Mutating a minibinder against a RelE/ParE family toxin

The target is a type II toxin-antitoxin system RelE/ParE family toxin from Bacillota.

Target sequence: MLFVIEYYTENGICPVFDFIKDQSPKEQAKILREIDLLEEFGLSLGLPHIKKIQGYEDLWELRIKHSSNNFRIFYFCYTGGRFVLLHGIRKTTGKTPSKDLKIADKRRIKYLERSD

Starting binder sequence: SEGEKQARLNELQTIINPLRIIEASMKAAIAETPPGSQDDKHNRAALGRGEALIQKNLEGQRRVRQ

In silico complex, binder last:
Amino acid sequence: MLFVIEYYTENGICPVFDFIKDQSPKEQAKILREIDLLEEFGLSLGLPHIKKIQGYEDLWELRIKHSSNNFRIFYFCYTGGRFVLLHGIRKTTGKTPSKDLKIADKRRIKYLERSD
Amino acid sequence: SEGEKQARLNELQTIINPLRIIEASMKAAIAETPPGSQDDKHNRAALGRGEALIQKNLEGQRRVRQ
């Protein structure tokens, strides 16, 4: 099966690319590499690379580790094997802040409303 | 319409702009990395991915302008 990565955009902004551009060059390369792996393998990528987010209908996280730094890119699975990347964070604690999950989920809902 | 064309061009530019910043960052990293090292190989592959995405979106803009 062929998978496709789409980057969510809104109001002249691509949040995930804006997030990536603010990271160091090595971190940028690692994040882009992990996105390539998601495109190649889809959900077969499995733990520790991806995890389904509990409490949300269809929300996933791509987990990126570089040195002591941890990153998360939240995405969902749209029709036709399309993974839509919604929100990126640099993880500074052991728990994902609920506000970031809500941002990702709101963008997922907006994406679906546009596609109807 | 002209309004619809401009909106589409702006969408594509929204993706191109941060990609060019990432591209510049990776080129700078490559310049300071020993040629042929594993870091060099990874950085060049990532640069290639970014350049391909930029070209895909630039081609999209060219098609809209036609």

All structures and changes in binding described here are computed predictions, and none has been checked by experiment.

1. The first round makes the mutation I15→N in helix 1 of the binder, and predicted affinity is much lower. In the starting design, I15 rests against the target's T9 and F17. With asparagine there, the binder cannot be placed reliably on the target. A likely reason is that a polar amide is a poor substitute for a hydrocarbon side chain beside a phenylalanine ring. The starting design remains the parent sequence, the one on which the next mutation is made.

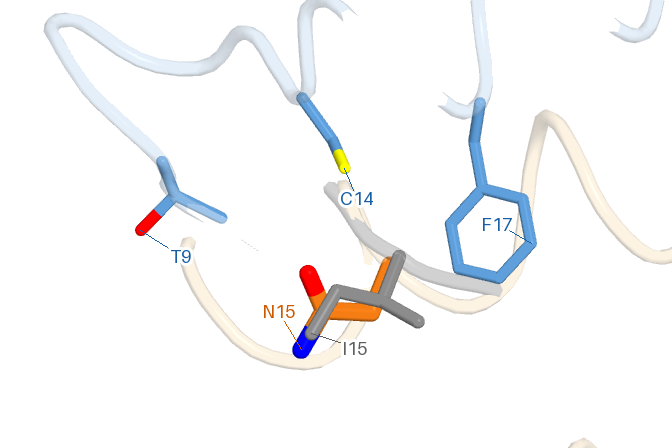
I15→N, overlaid on the earlier design's pose near target T9, C14 and F17, with the old side chain gray, the new one orange and target residues blue. Throughout, dashed lines are the polar contacts of just the one model drawn; the text goes by what most predictions agree on, which may be fewer bonds.

2. S25→Q, further along helix 1, gives a much higher predicted affinity. Serine hydrogen bonds to target Q28. The longer glutamine keeps that partner and also reaches the backbone of target K21, while binder L53 comes into contact with target F17. Bridging to the backbone plausibly steadies the helix, since main-chain atoms move less than surface side chains do. Q25 becomes part of the parent sequence.

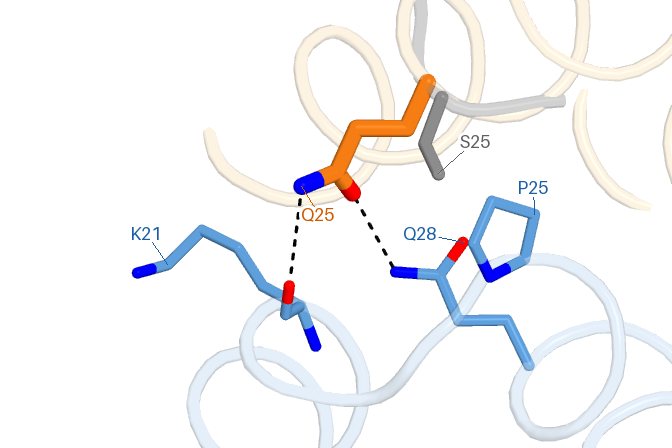
S25→Q, shown with target K21, P25 and Q28.

3. With L53→W in helix 2, predicted affinity is lower than for the new parent sequence. Leucine touches target F17, whereas tryptophan spreads across target Y7, F17, L32 and I35. The broader contact does not explain the loss, though the large, rigid ring may be awkward to accommodate. L53 stays.

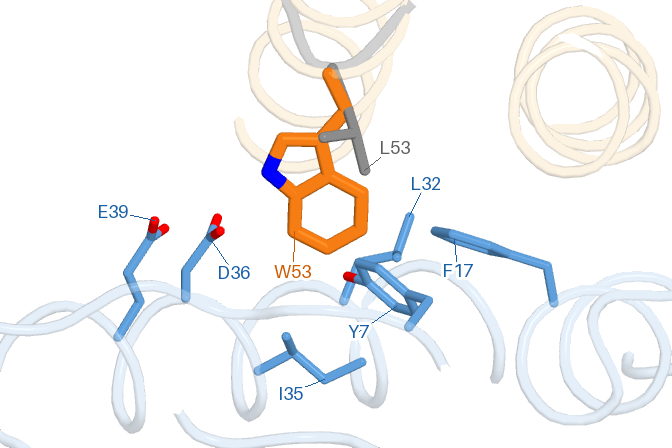
L53→W among target Y7, F17, L32, I35, D36 and E39.

4. This round tries A29→W in the binder's helix 1, and predicted affinity falls. Alanine sits against target P25, and tryptophan extends that contact to target K26. Meanwhile, binder D39 stops packing against K26, and binder L53 loses touch with target F17. The bulky ring appears to gain its contact at the expense of others, so alanine is retained.

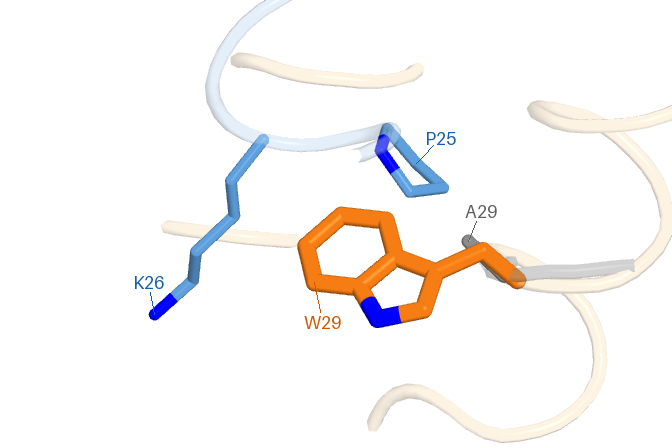
Binder A29→W beside target P25 and K26.

5. The helix 1 mutation I21→M lowers predicted affinity. Both side chains lie against target K21, so the contacts offer no clear cause. Methionine is more flexible than isoleucine and may pay more to be held in place. The parent sequence keeps I21.

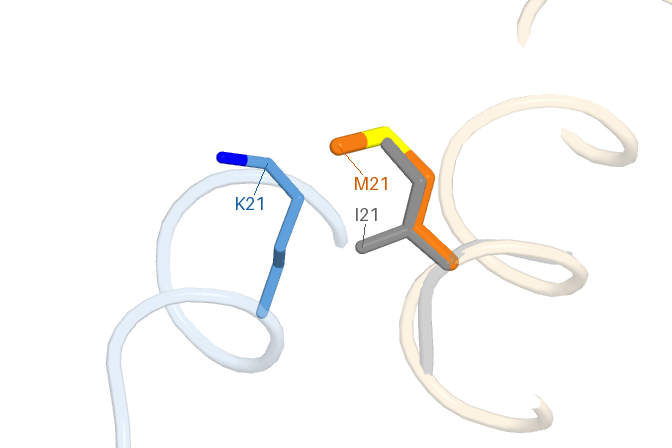
I21→M next to target K21.

6. After D39→Y in helix 2, predicted affinity is far lower. Aspartate lies against target K26 and forms a salt bridge with it, while the tyrosine variant yields no dependable model of the complex. Tyrosine both removes the negative charge and adds bulk, and either could be responsible. D39 is kept.

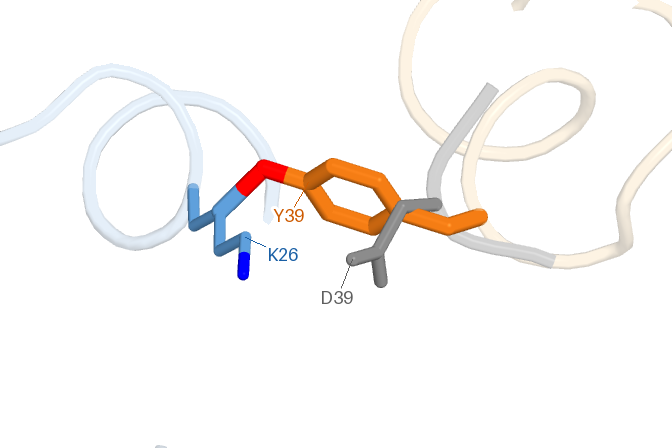
D39→Y, shown with target K26.

7. Next comes I22→L in helix 1, for which predicted affinity drops sharply. Isoleucine nestles among target I20, K21 and Q28. With leucine, the binder's placement is too uncertain to assign contacts. The two side chains are isomers of similar hydrophobicity, which suggests that this site is sensitive to shape, including where the side chain branches. The mutation is dropped.

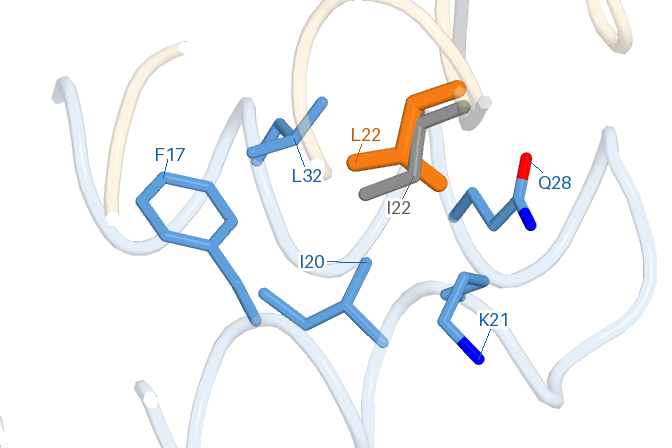
I22→L among target F17, I20, K21, Q28 and L32.

8. G50→V in helix 2 raises predicted affinity. Glycine has no consistent contact with the target, and valine only grazes target L32, while binder I22 loses its contact with target Q28. So light a touch hardly accounts for the gain. Valine may fill a little empty space, or replacing a flexible glycine may stiffen the helix. The parent sequence now carries Q25 and V50.

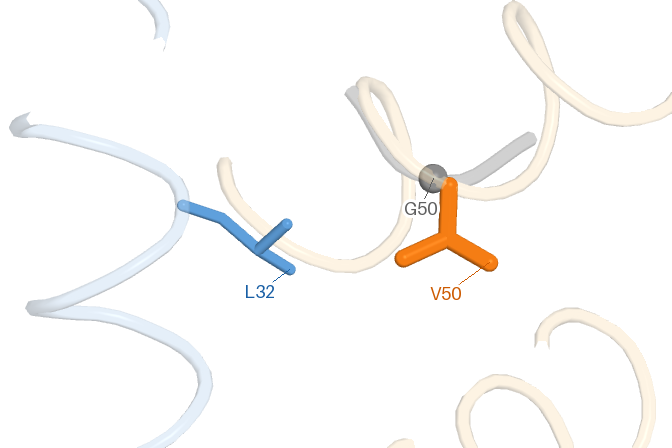
G50→V near target L32.

9. Binder position 15 is changed again, with I15→M, and predicted affinity comes out lower. Methionine keeps isoleucine's contact with target F17 but trades target T9 for Y7 and C14. The penalty is milder than that of asparagine in round 1, consistent with a site that prefers a hydrophobic residue and suits isoleucine's compact, branched shape in particular. I15 remains.

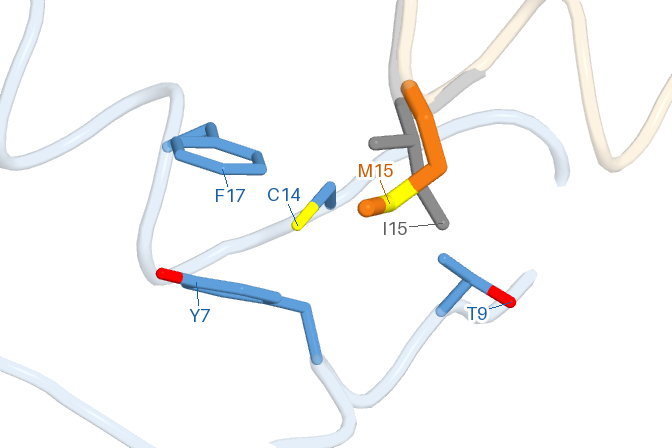
I15→M with target Y7, T9, C14 and F17.

10. For A46→M in helix 2, predicted affinity is lower. Binder A46 faces target A29. Methionine keeps that contact and reaches target L32, but binder R49 no longer packs against target R33. An alanine facing an alanine suggests closely approaching helices, where a longer side chain could disturb its neighbors. The parent sequence is unchanged.

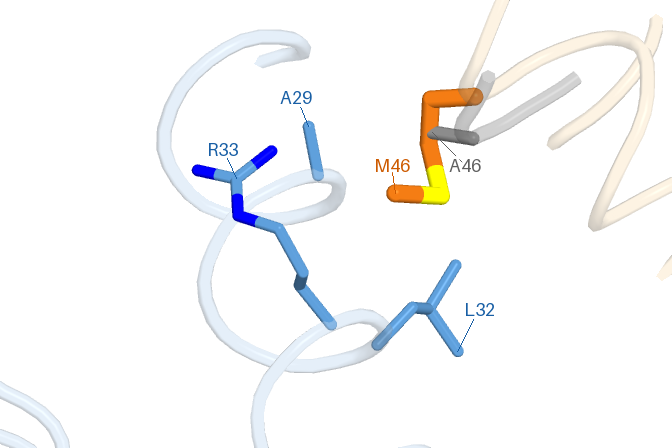
A46→M opposite target A29, L32 and R33.

11. M26→L in helix 1 leads to higher predicted affinity. Methionine lies against target Q28, whereas leucine settles against target P25. The nonpolar proline ring is a reasonable partner for leucine, which also has less flexibility to lose on binding, and either feature may contribute. L26 joins Q25 and V50 in the parent sequence.

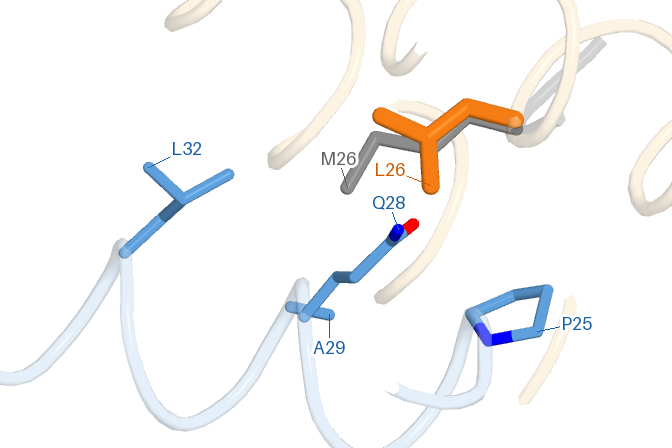
M26→L near target P25, Q28, A29 and L32.

12. The binder takes A29→V in this round, and predicted affinity declines. Valine touches target P25 just as alanine does, leaving no change of partner to blame. Together with the tryptophan result in round 4, this suggests that little room is available here. Valine's weaker tendency to form helices may add to the cost. Alanine stays.

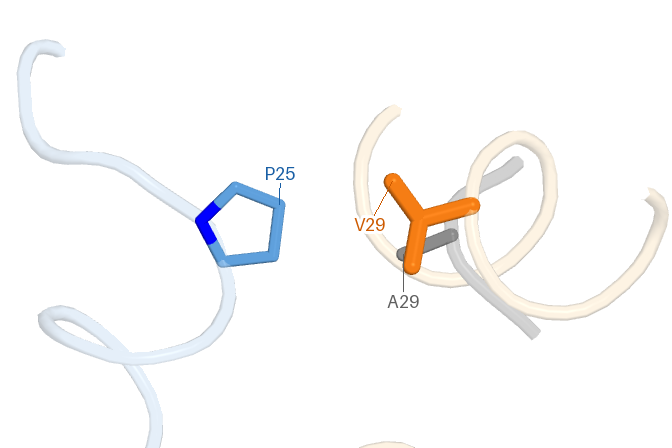
Binder A29→V against target P25.

13. E11→N in helix 1 leaves predicted affinity about the same. Glutamate sits near target E6, which is also negatively charged. Asparagine removes that pairing and hydrogen bonds to target T9. Both changes look helpful, but water may screen the repulsion and compete for the hydrogen bond, leaving little net effect. The parent sequence retains E11.

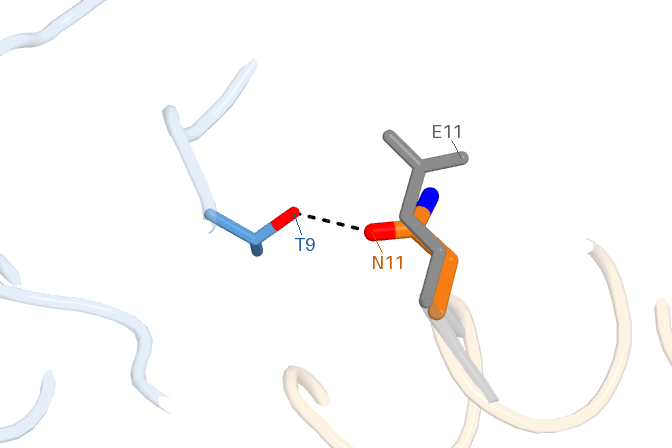
E11→N beside target T9.

14. With A46→L in helix 2, predicted affinity is much lower. Leucine touches target P25 and Q28 as well as A29, and the interface rearranges. Binder I15 meets target Y7, binder H42 meets target K26, and binder K56 forms a salt bridge with target E39. However, binder Q25 loses its hydrogen bonds to the target's K21 backbone and Q28, and binder A29 parts from target P25. As with methionine, extra bulk seems to displace existing contacts, here including the backbone hydrogen bond that accompanies the large gain in round 2. A46 is kept.

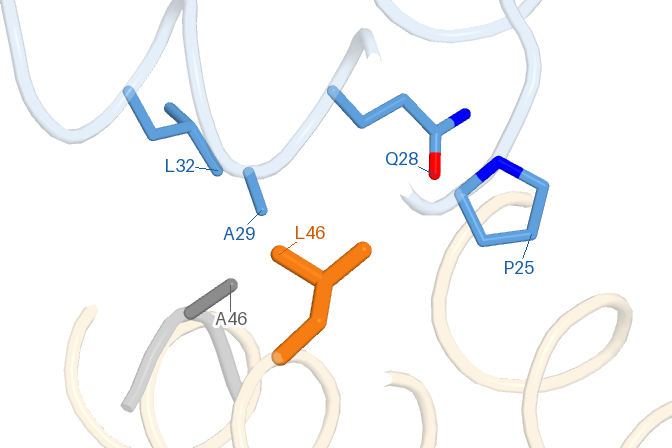
A46→L with target P25, Q28, A29 and L32.

15. T14→Q in helix 1 lowers predicted affinity steeply. Threonine fits against a target loop, touching T9, G12, I13 and C14. Glutamine holds on to T9 and G12 but loses I13 and C14. The short, branched threonine probably matches the curve of this loop better than a long, flexible amide does. T14 remains in the parent sequence.

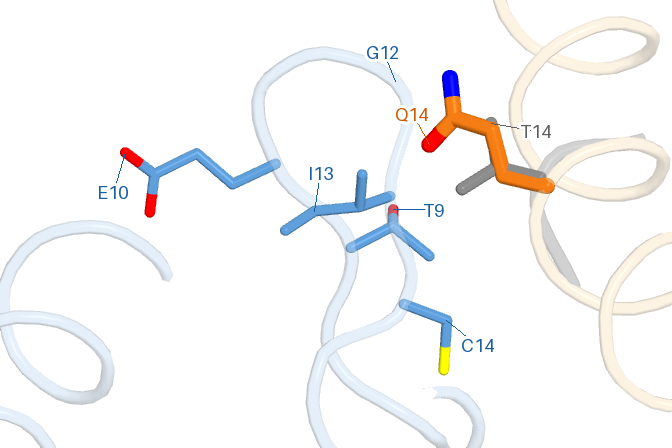
T14→Q alongside target T9, E10, G12, I13 and C14.

16. After E11→Q, predicted affinity is essentially unchanged. Glutamine removes the like-charge pairing with target E6 and just brushes target T9. Since neither neutral amide makes a clear difference, the charge at binder position 11 seems to matter little. The mutation is not carried forward.

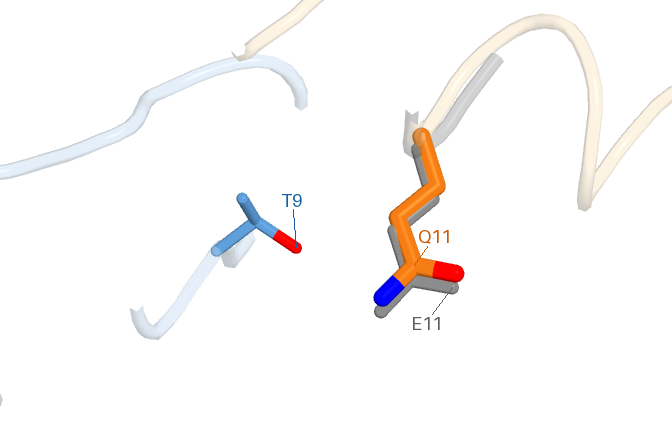
E11→Q next to target T9.

The best design overall is the parent sequence from round 11, which combines S25→Q, G50→V and M26→L. Its predicted affinity is much higher than that of the starting design, and its interface is modelled with confidence.

Final binder sequence: SEGEKQARLNELQTIINPLRIIEAQLKAAIAETPPGSQDDKHNRAALGRVEALIQKNLEGQRRVRQ

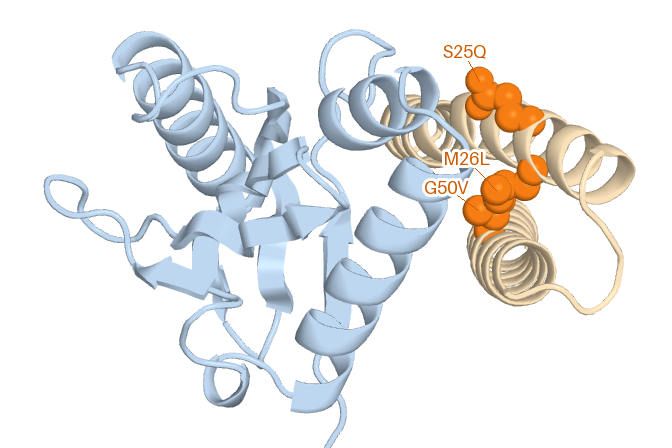
The whole final complex, with the target pale blue, the binder pale orange and the side chains that differ from the start as orange spheres.

Against this target, the predictions favor a binder whose helix 1 presents a closely fitted, mostly hydrophobic face. Threonine at 14 suits the target loop from T9 to C14. Binder I15, P18 and L19 gather around target F17, joined by L53 from helix 2, and isoleucines at 21 and 22 lie against target K21. Further along, the favored residues are glutamine at 25, long enough to hydrogen bond to both the target's K21 backbone and Q28, and leucine at 26 against target P25. On helix 2, the predictions prefer aspartate at 39 opposite target K26, and valine over glycine at 50. Binder R49 forms a salt bridge with target D36, although, like P18 and L19, it is never varied. Binder position 11 accepts glutamate or either amide.

The predictions argue against enlarging the binder's alanines at 29 and 46, putting large aromatic rings at 39 or 53, placing a polar residue at 15, or lengthening the side chain at 14. Even conservative replacements of the isoleucines at 15, 21 and 22 lower predicted affinity. On this surface, a side chain that fits and preserves the surrounding interactions tends to be favored over one that simply touches more of the target.